The target is translation initiation factor 2 from Bacillales, possibly a single domain of it.

Target sequence: MYNANKPEVGPNSDSPEIFAAKLALLGAALSTLGDGISTIAAGIALQELERSNQQGSQGQLTKELDKMQKQIDQLNYQIKRMGKIN

Starting minibinder sequence: SEDAEILMEALEKLIEIIAIIFEAVSIISEDPEEAVELLKEALEALEEEMEEYEEVVEKLGMEDIAINFQKDQKELKAELEKLIAKLEEEIASS

Structure prediction before any mutation:
Amino acid sequence: MYNANKPEVGPNSDSPEIFAAKLALLGAALSTLGDGISTIAAGIALQELERSNQQGSQGQLTKELDKMQKQIDQLNYQIKRMGKIN
Amino acid sequence: SEDAEILMEALEKLIEIIAIIFEAVSIISEDPEEAVELLKEALEALEEEMEEYEEVVEKLGMEDIAINFQKDQKELKAELEKLIAKLEEEIASS
Repeated sequence: MYNANKPEVGPNSDSPEIFAAKLALLGAALSTLGDGISTIAAGIALQELERSNQQGSQGQLTKELDKMQKQIDQLNYQIKRMGKIN
Repeated sequence: SEDAEILMEALEKLIEIIAIIFEAVSIISEDPEEAVELLKEALEALEEEMEEYEEVVEKLGMEDIAINFQKDQKELKAELEKLIAKLEEEIASS
């Protein structure tokens, strides 16, 4: 085995610590990419489901719940204004 | 939709960071000083991405589904910092 004229890094080097650190980093990078893709895909799928399934019960229910929440928020604001008139 | 475009942009930035990491790792044995520079570039980009992604998650109400991803980003940062430190140690001792 000859590596006296080479740096002590990389898979062909004499540094098992560097090789292990490379694998740990690559594993962490792949895990982050995989979970990131899955998380973003889930977010996009929810947006596409709401848009493309307007007649579907899940998409309609979600839109109605959003509409109700906005109506509740507006009513709470109006109640605060009426309380100040008292 | 605007929300889908925001999510796609976040994915593109993540892929760019991962690509920089792969390039850095591939050149460690040939040019460890340049590998450190690339790893530091990836670390800075990751730190910025982590802040930007946290804002996107709050804006879109994705906190529950993003937990594992954000945990992975922190682990990735730690592994980047470890490898940078080991390589700088090797370079200083050469």

All structures and effects on binding described here are computed estimates, and none has been tested in an experiment.

How does a variant with M62Q, Q73P and L76K compare with the reference, the best design so far and at this point the starting one? Binder Met62 rests on the target's Thr39 and Gly43, Gln73 grazes Thr32, and Leu76 covers Ala28, Ala29 and Thr32.

Result: It is predicted to bind far worse, and no reliable complex emerges. Proline probably disrupts the binder's third helix, while lysine brings charge to a largely nonpolar patch.

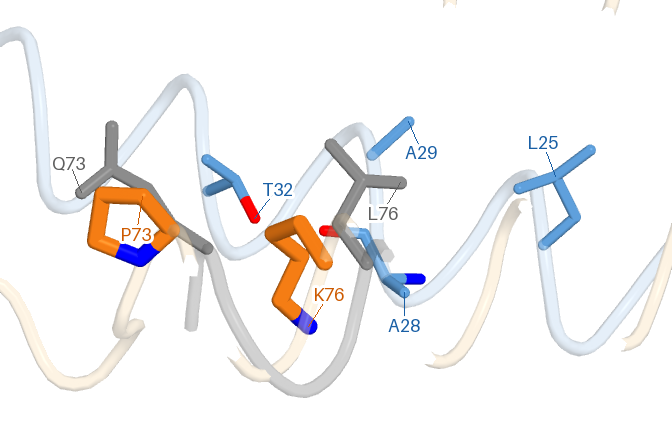
L76K and Q73P are overlaid on the reference pose near target Ala28, Ala29 and Thr32, with old side chains gray, new ones orange and target residues blue. Throughout, dashed lines are the polar contacts of just the one model drawn; the text counts only contacts that most of the models share.

What do N68A, D72N and E79N do? Binder Asn68 skims the target's Asp35, and Glu79 lies against Ala24 and Leu25. Asp72 contacts Ser31, Thr32 and the like-charged Asp35, with a backbone hydrogen bond to Thr32.

Result: The variant underperforms in silico. Asn72 trades the charge repulsion for a hydrogen bond to Asp35, and Asn79 adds Ala28. These apparent gains leave the decline unexplained.

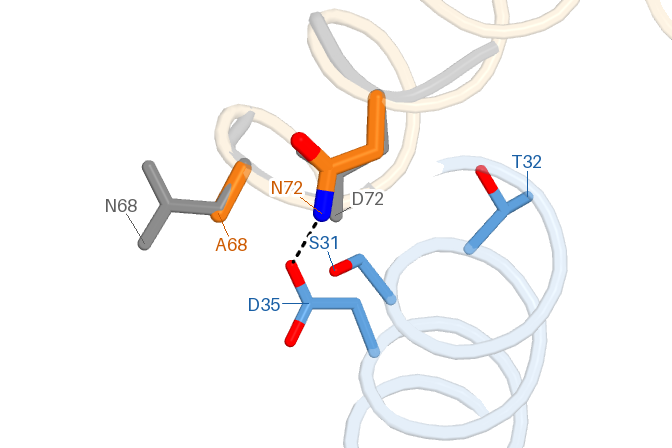
D72N and N68A are shown beside target Ser31, Thr32 and Asp35.

What follows from L39F, M62L and E79M? Binder Leu39 only brushes the target's Leu25, Met62 meets Thr39 and Gly43, and Glu79 meets Ala24 and Leu25.

Result: The predicted effect is negative. Phe39 settles on Leu25 and Met79 reaches Ala28, but Leu62 misses Thr39, and binder Ile65 loses its backbone hydrogen bond to that threonine. The losses may outweigh the added nonpolar contact.

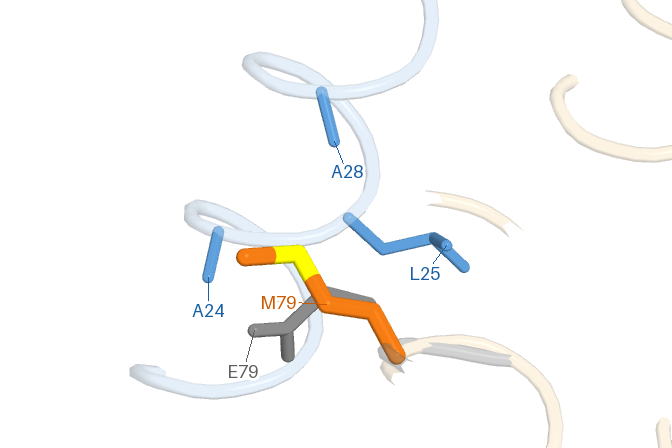
E79M appears with target Ala24, Leu25 and Ala28.

How do I65V, D72G and E90L fare? Binder Ile65 hydrogen-bonds through its backbone to the target's Thr39, Asp72 spans Ser31, Thr32 and Asp35, and Glu90 leans on Ile18.

Result: They are expected to reduce affinity. Val65 touches Ala42 instead, Leu90 has no lasting contact, and Gly72 keeps only the backbone bond to Thr32. Glycine removes packing and may also loosen the helix.

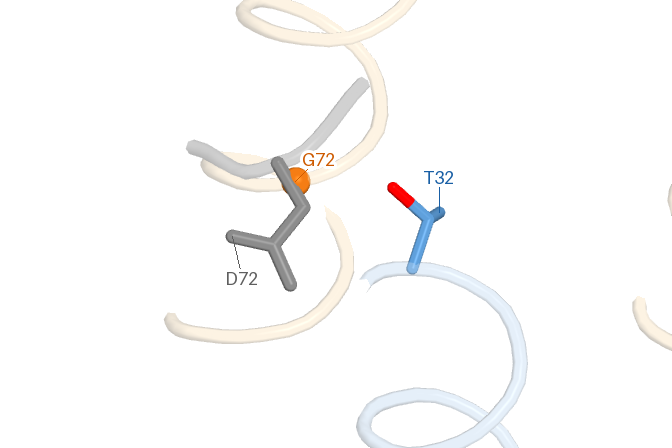
D72G is drawn next to target Thr32.

What about L11F, Y53R and E90D? Binder Leu11 sits on the target's Ile37 and Ile40, Tyr53 on Ile40, and Glu90 on Ile18.

Result: This variant is predicted to bind worse. Phe11 extends to Leu33 and Gly36, but Arg53 leaves the interface, Asp90 scarcely reaches Ile18, and binder Leu7, Leu14 and Leu76 each give up contact. The larger ring may displace its neighbors.

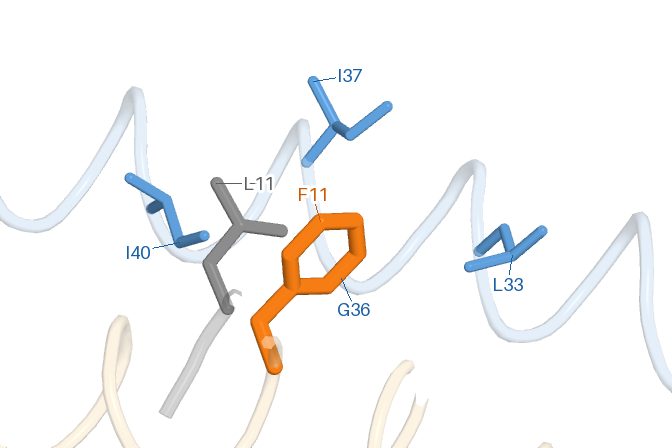
L11F is shown among target Leu33, Gly36, Ile37 and Ile40.

What happens with V25Q, D72Y and Q73E? Binder Val25 nestles against the target's Lys22 and Leu26, Asp72 faces Ser31, Thr32 and Asp35, and Gln73 grazes Thr32.

Result: The predicted effect is strongly negative, with no trustworthy pose. Plausible causes are a polar group against Leu26, a ring too large for position 72, or a new acid near the target's Asp35.

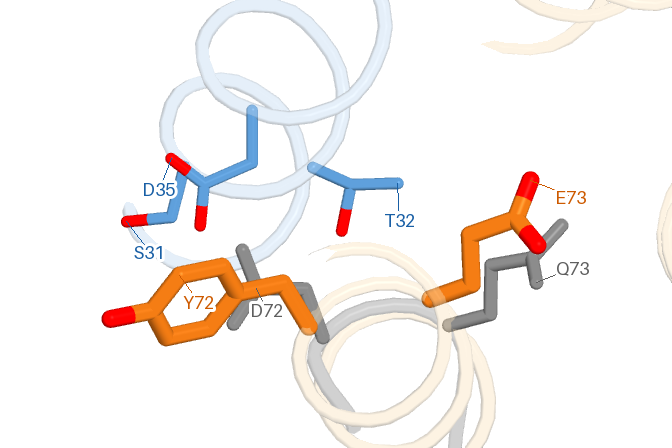
D72Y and Q73E are overlaid on the reference pose by target Ser31, Thr32 and Asp35.

How does the design respond to I18W, K86V and L87M? Binder Ile18 touches the target's Ala29 and Leu33, while Lys86 and Leu87 meet the target's own Ile18, with Lys86 also on Ala21.

Result: Predicted binding is about the same, and the reference stays. Trp18 adds Leu30, Val86 swaps Ala21 for Glu17, and Met87 holds on to Ile18. Binder Ser29 gains a hydrogen bond to Asp14 as Phe22 loses Leu26, so the changes may cancel.

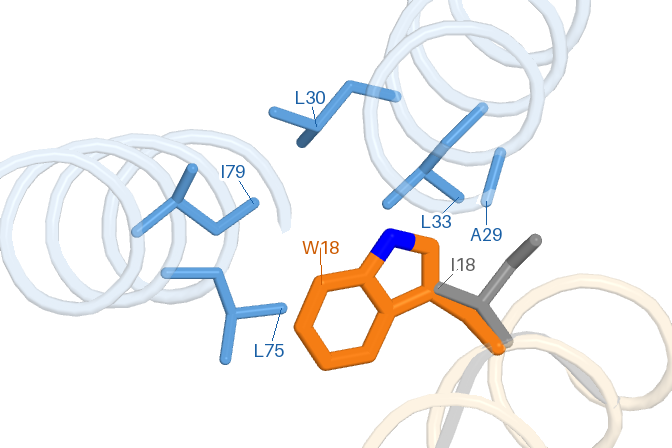
I18W is pictured with target Ala29, Leu30 and Leu33.

What comes of D3M, D72N and L83F? Binder Asp3 lies on the target's Gln47, Asp72 on Ser31, Thr32 and Asp35, and Leu83 just reaches Ala21, Lys22 and Leu25.

Result: The variant underperforms badly in silico. Met3 keeps Gln47, and Asn72 hydrogen-bonds to Asp35 but loses Ser31. Phe83 presses on the residues that leucine only skimmed, while binder Glu79 loses Ala24. Crowding is possible, though the contacts hardly explain so large a drop.

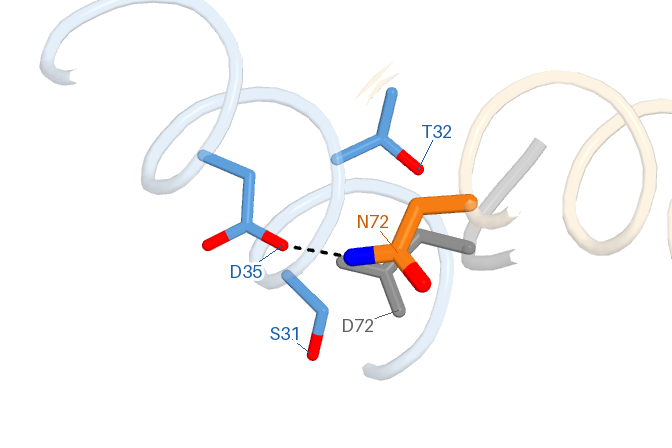
D72N is seen beside target Ser31, Thr32 and Asp35.

What is the effect of I28V, S29E and E75R? Binder Ile28 contacts the target's Val9 and Lys22, Ser29 brushes Val9 and Gly10, and Glu75 has no stable partner.

Result: The replacements are expected to enhance affinity, and all three enter the reference. Val28 retains Lys22, Glu29 lies against Asp14 despite their like charges, and Arg75 reaches Ala28. The longer side chains at 29 and 75 may help by widening the interface, though no replacement is tested alone.

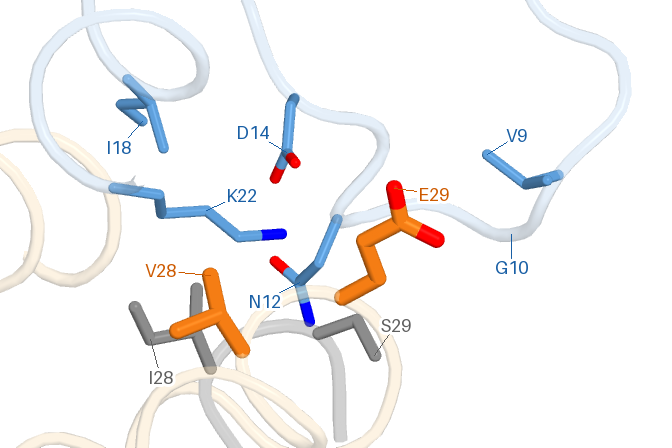
S29E and I28V are shown near target Val9, Asp14 and Lys22.

Where do E29Q, P32A and D72G lead? Binder Glu29 adjoins the target's Asp14, Pro32 makes no steady contact, and Asp72 meets Ser31, Thr32 and Asp35.

Result: The predicted effect is negative. Gln29 replaces repulsion with a hydrogen bond to Asp14, but Gly72 again keeps only its backbone bond. Binder Leu7, Phe22 and Met62 shed contacts while Leu11 and Ile15 gain some. Losing the side chain at 72 may cost more than charge relief returns.

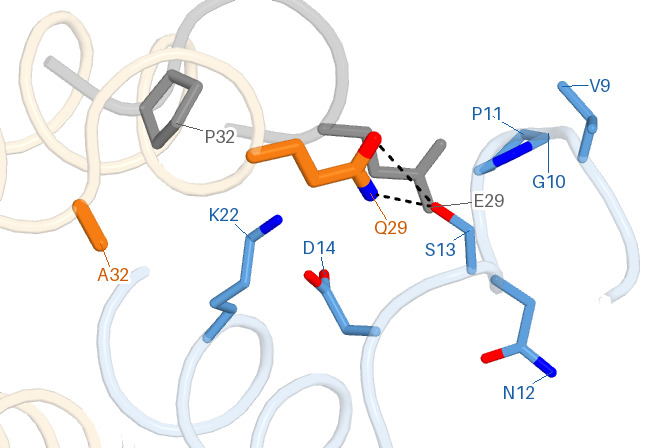
E29Q and P32A appear with the target stretch from Val9 to Asp14, and Lys22.

How do S1N, L11M and P32N compare? Binder Ser1 skims the target's Arg51, Leu11 covers Ile37 and Ile40, and Pro32 has no regular partner.

Result: Binding is predicted to be worse. Asn1 grazes Gln47, Met11 keeps both isoleucines, and Asn32 stays unengaged. The contacts offer no clear cause, though flexible methionine or the missing proline could make the binder less rigid.

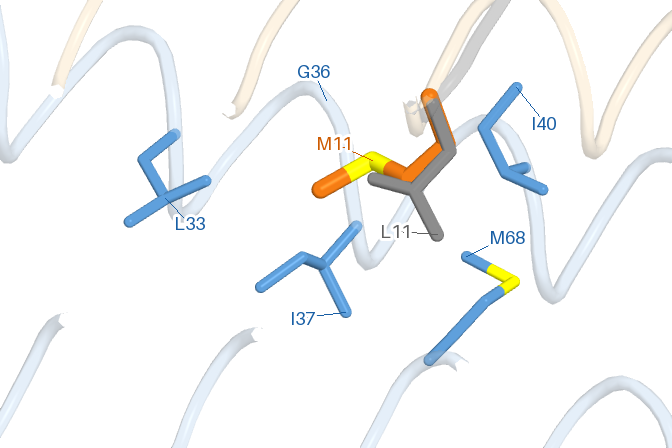
L11M is drawn with target Leu33, Gly36, Ile37 and Ile40.

What changes with I21L, L60S and L83M? Binder Ile21 rests on the target's Leu25, Leu60 brushes Gln47, and Leu83 now touches Lys22.

Result: A large loss of affinity is expected. Leu21 keeps Leu25, Ser60 disengages, and Met83 moves to Ala21 and Leu25. Binder Glu29 leaves Asp14 for a salt bridge with Lys22, while Leu7 loses Gly43 and Phe22 loses Leu30. Such scattered changes suggest disturbed packing among the binder's helices.

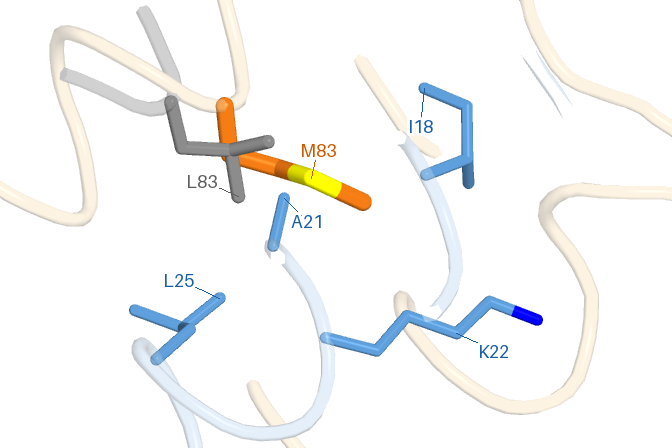
L83M is shown by target Ile18, Ala21, Lys22 and Leu25.

What do F22L, E30K and I65V bring? Binder Phe22 covers the target's Leu26 and Leu30, Glu30 has no steady contact, and Ile65 touches Ala42 and hydrogen-bonds to Thr39.

Result: In silico, the variant underperforms. Val65 preserves its contacts and Lys30 makes none, but Leu22 hardly reaches Leu26 and misses Leu30. The loss of the ring from this hydrophobic patch is the likeliest cause.

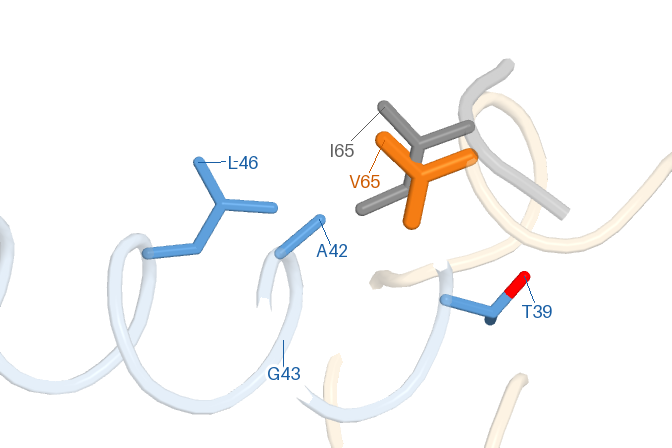
I65V is pictured near target Thr39, Ala42, Gly43 and Leu46.

How do D3N, A4V and Y53F perform? Binder Asp3 lies against the target's Gln47, Ala4 grazes Ile44, and Tyr53 now only skims Thr39 and Ile40.

Result: The variant outperforms the reference in silico and takes its place. Asn3 hydrogen-bonds to Gln47, Val4 fits against Ile44, Phe53 settles on Ile40, and binder Phe69 adds Thr39. A little more nonpolar surface seems to suit these isoleucines, although the credit cannot be divided.

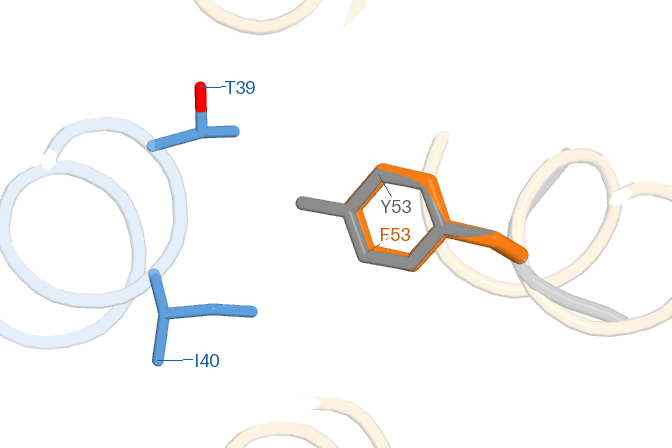
Y53F appears beside target Thr39 and Ile40.

What happens under A10D, K82Q and E90Q? Binder Ala10 brushes the target's Ile40, Lys82 has no lasting contact, and Glu90 leans on Ile18.

Result: The predicted effect is neutral, so the reference is kept. The new residues behave like the old, although binder Phe53 slips off Ile40. These peripheral sites seem tolerant, and contact with Ile18 apparently needs no charge at 90.

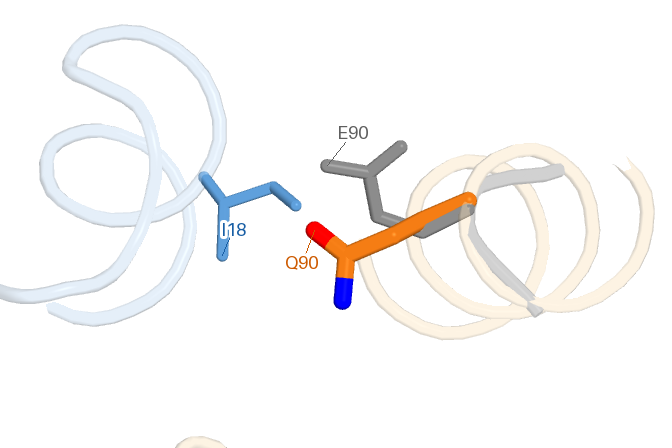
E90Q is shown with target Ile18.

What about F53Y, L60F and E79D? Binder Phe53 sits on the target's Ile40, Leu60 skims Leu46 and Gln47, and Glu79 spans Ala24, Leu25 and Ala28.

Result: Affinity is expected to fall. Tyr53 only grazes Thr39, Phe60 disengages, and the shorter Asp79 misses Ala28. Binder Asn3 also loses its hydrogen bond, and Phe69 loses Thr39. Much of the last improvement's contact is undone, which may explain the decline.

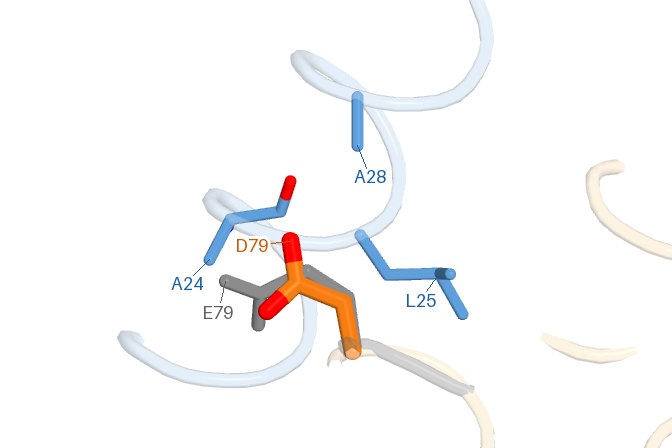
E79D is drawn against target Ala24, Leu25 and Ala28.

How does the binder take V25Y, E29A and L60Y? Its Val25 meets the target's Lys22 and Leu26, Glu29 lies along Val9, Ser13 and Asp14, and Leu60 brushes Leu46 and Gln47.

Result: It is predicted to bind much worse. Tyr25 hydrogen-bonds to the Lys22 backbone and trades Leu26 for Leu25, Ala29 barely reaches Ser13, and Tyr60 has no steady partner. Distant binder Asn3 loses Gln47, suggesting that the added bulk unsettles the whole first helix.

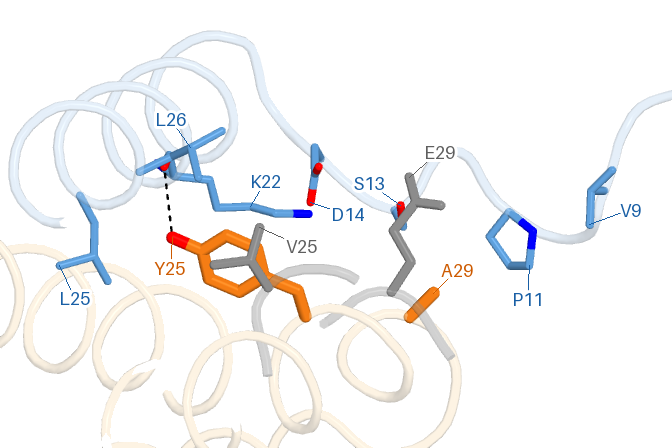
V25Y and E29A are shown near target Ser13, Asp14, Lys22, Leu25 and Leu26.

What follows from L7W, I65M and L80R? Binder Leu7 fits against the target's Ile40, Gly43 and Ile44, Ile65 meets Thr39 and Ala42, and Leu80 rests on Leu25.

Result: The variant underperforms severely in silico and yields no dependable pose. Tryptophan may be too large for the shallow space over Gly43, and arginine puts charge against a leucine.

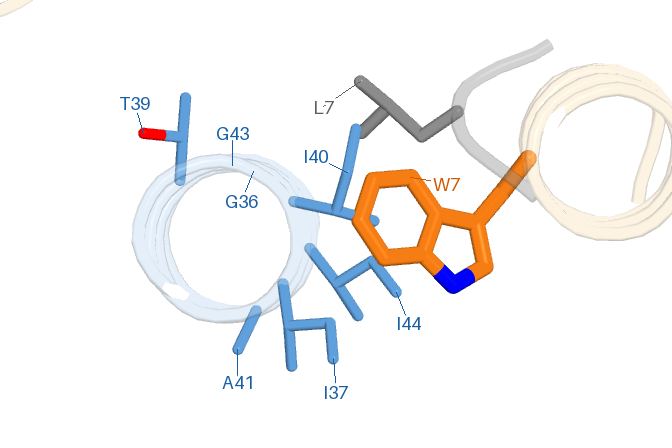
L7W is overlaid on the reference pose by target Ile40, Gly43 and Ile44.

What do I15Y, D72L and L83E do? Binder Ile15 grazes the target's Leu33, Asp72 engages Ser31, Thr32 and Asp35, and Leu83 touches Lys22.

Result: The predicted effect is sharply negative, and the pose shifts. Tyr15 lies on Leu33, Leu72 keeps only Asp35, and Glu83 faces Ala21, Ala24 and Leu25. The backbone bonds to Thr32 and Thr39 disappear. A nonpolar group against an acid, and an acid against a nonpolar patch, are probably both poor matches.

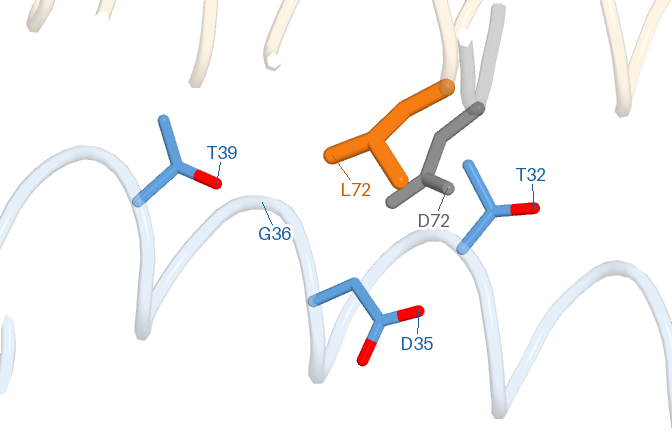
D72L is seen with target Thr32, Asp35, Gly36 and Thr39.

The best design overall carries D3N, A4V, I28V, S29E, Y53F and E75R. It has a confidently modeled interface and is predicted to bind far better than the starting design.

Final sequence: SENVEILMEALEKLIEIIAIIFEAVSIVEEDPEEAVELLKEALEALEEEMEEFEEVVEKLGMEDIAINFQKDQKRLKAELEKLIAKLEEEIASS

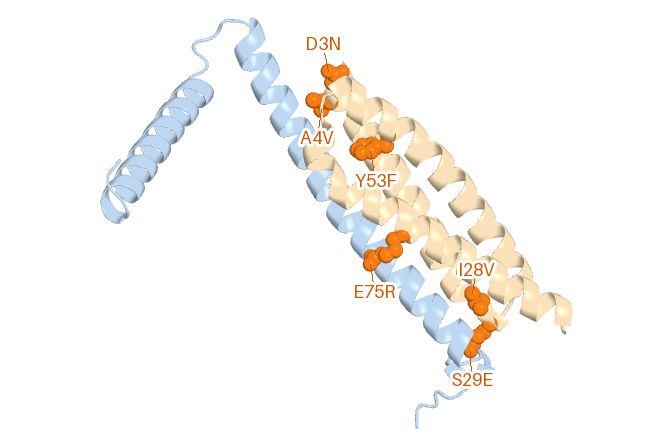
The whole final complex shows the target in pale blue and the binder in pale orange, with side chains that differ from the start as orange spheres.

What does this target want from a binder? The predictions favor close nonpolar packing along its helical face from Ile18 to Ile44. Binder Val4, Leu7, Leu11 and Phe53 cover the target's Ile37, Ile40 and Ile44, while Leu14 and Ile18 meet Leu33. An aromatic ring at 22 spans Leu26 and Leu30, with compact Val25 beside it. Ile21, Leu76 and Leu80 supply aliphatic cover for Leu25, Ala28 and Ala29, and Phe69 lies over Gly36.

Polar side chains are favored along the margins: binder Asn3 bonds to the target's Gln47, Lys86 pairs with Glu17, and the long Glu29, Arg75 and Glu79 extend the contact. Aspartate remains the preferred residue at 72 despite nearby Asp35, since every variant replacing it is predicted to bind worse.

The predictions weigh against large rings at 7, 11 and 25, charge at 76, 80 and 83, proline or glycine within the third helix, and giving up leucine at 60 or 83. Because replacements always come in groups, these preferences are inferences, and a new hydrogen bond or added contact does not by itself signal better predicted binding.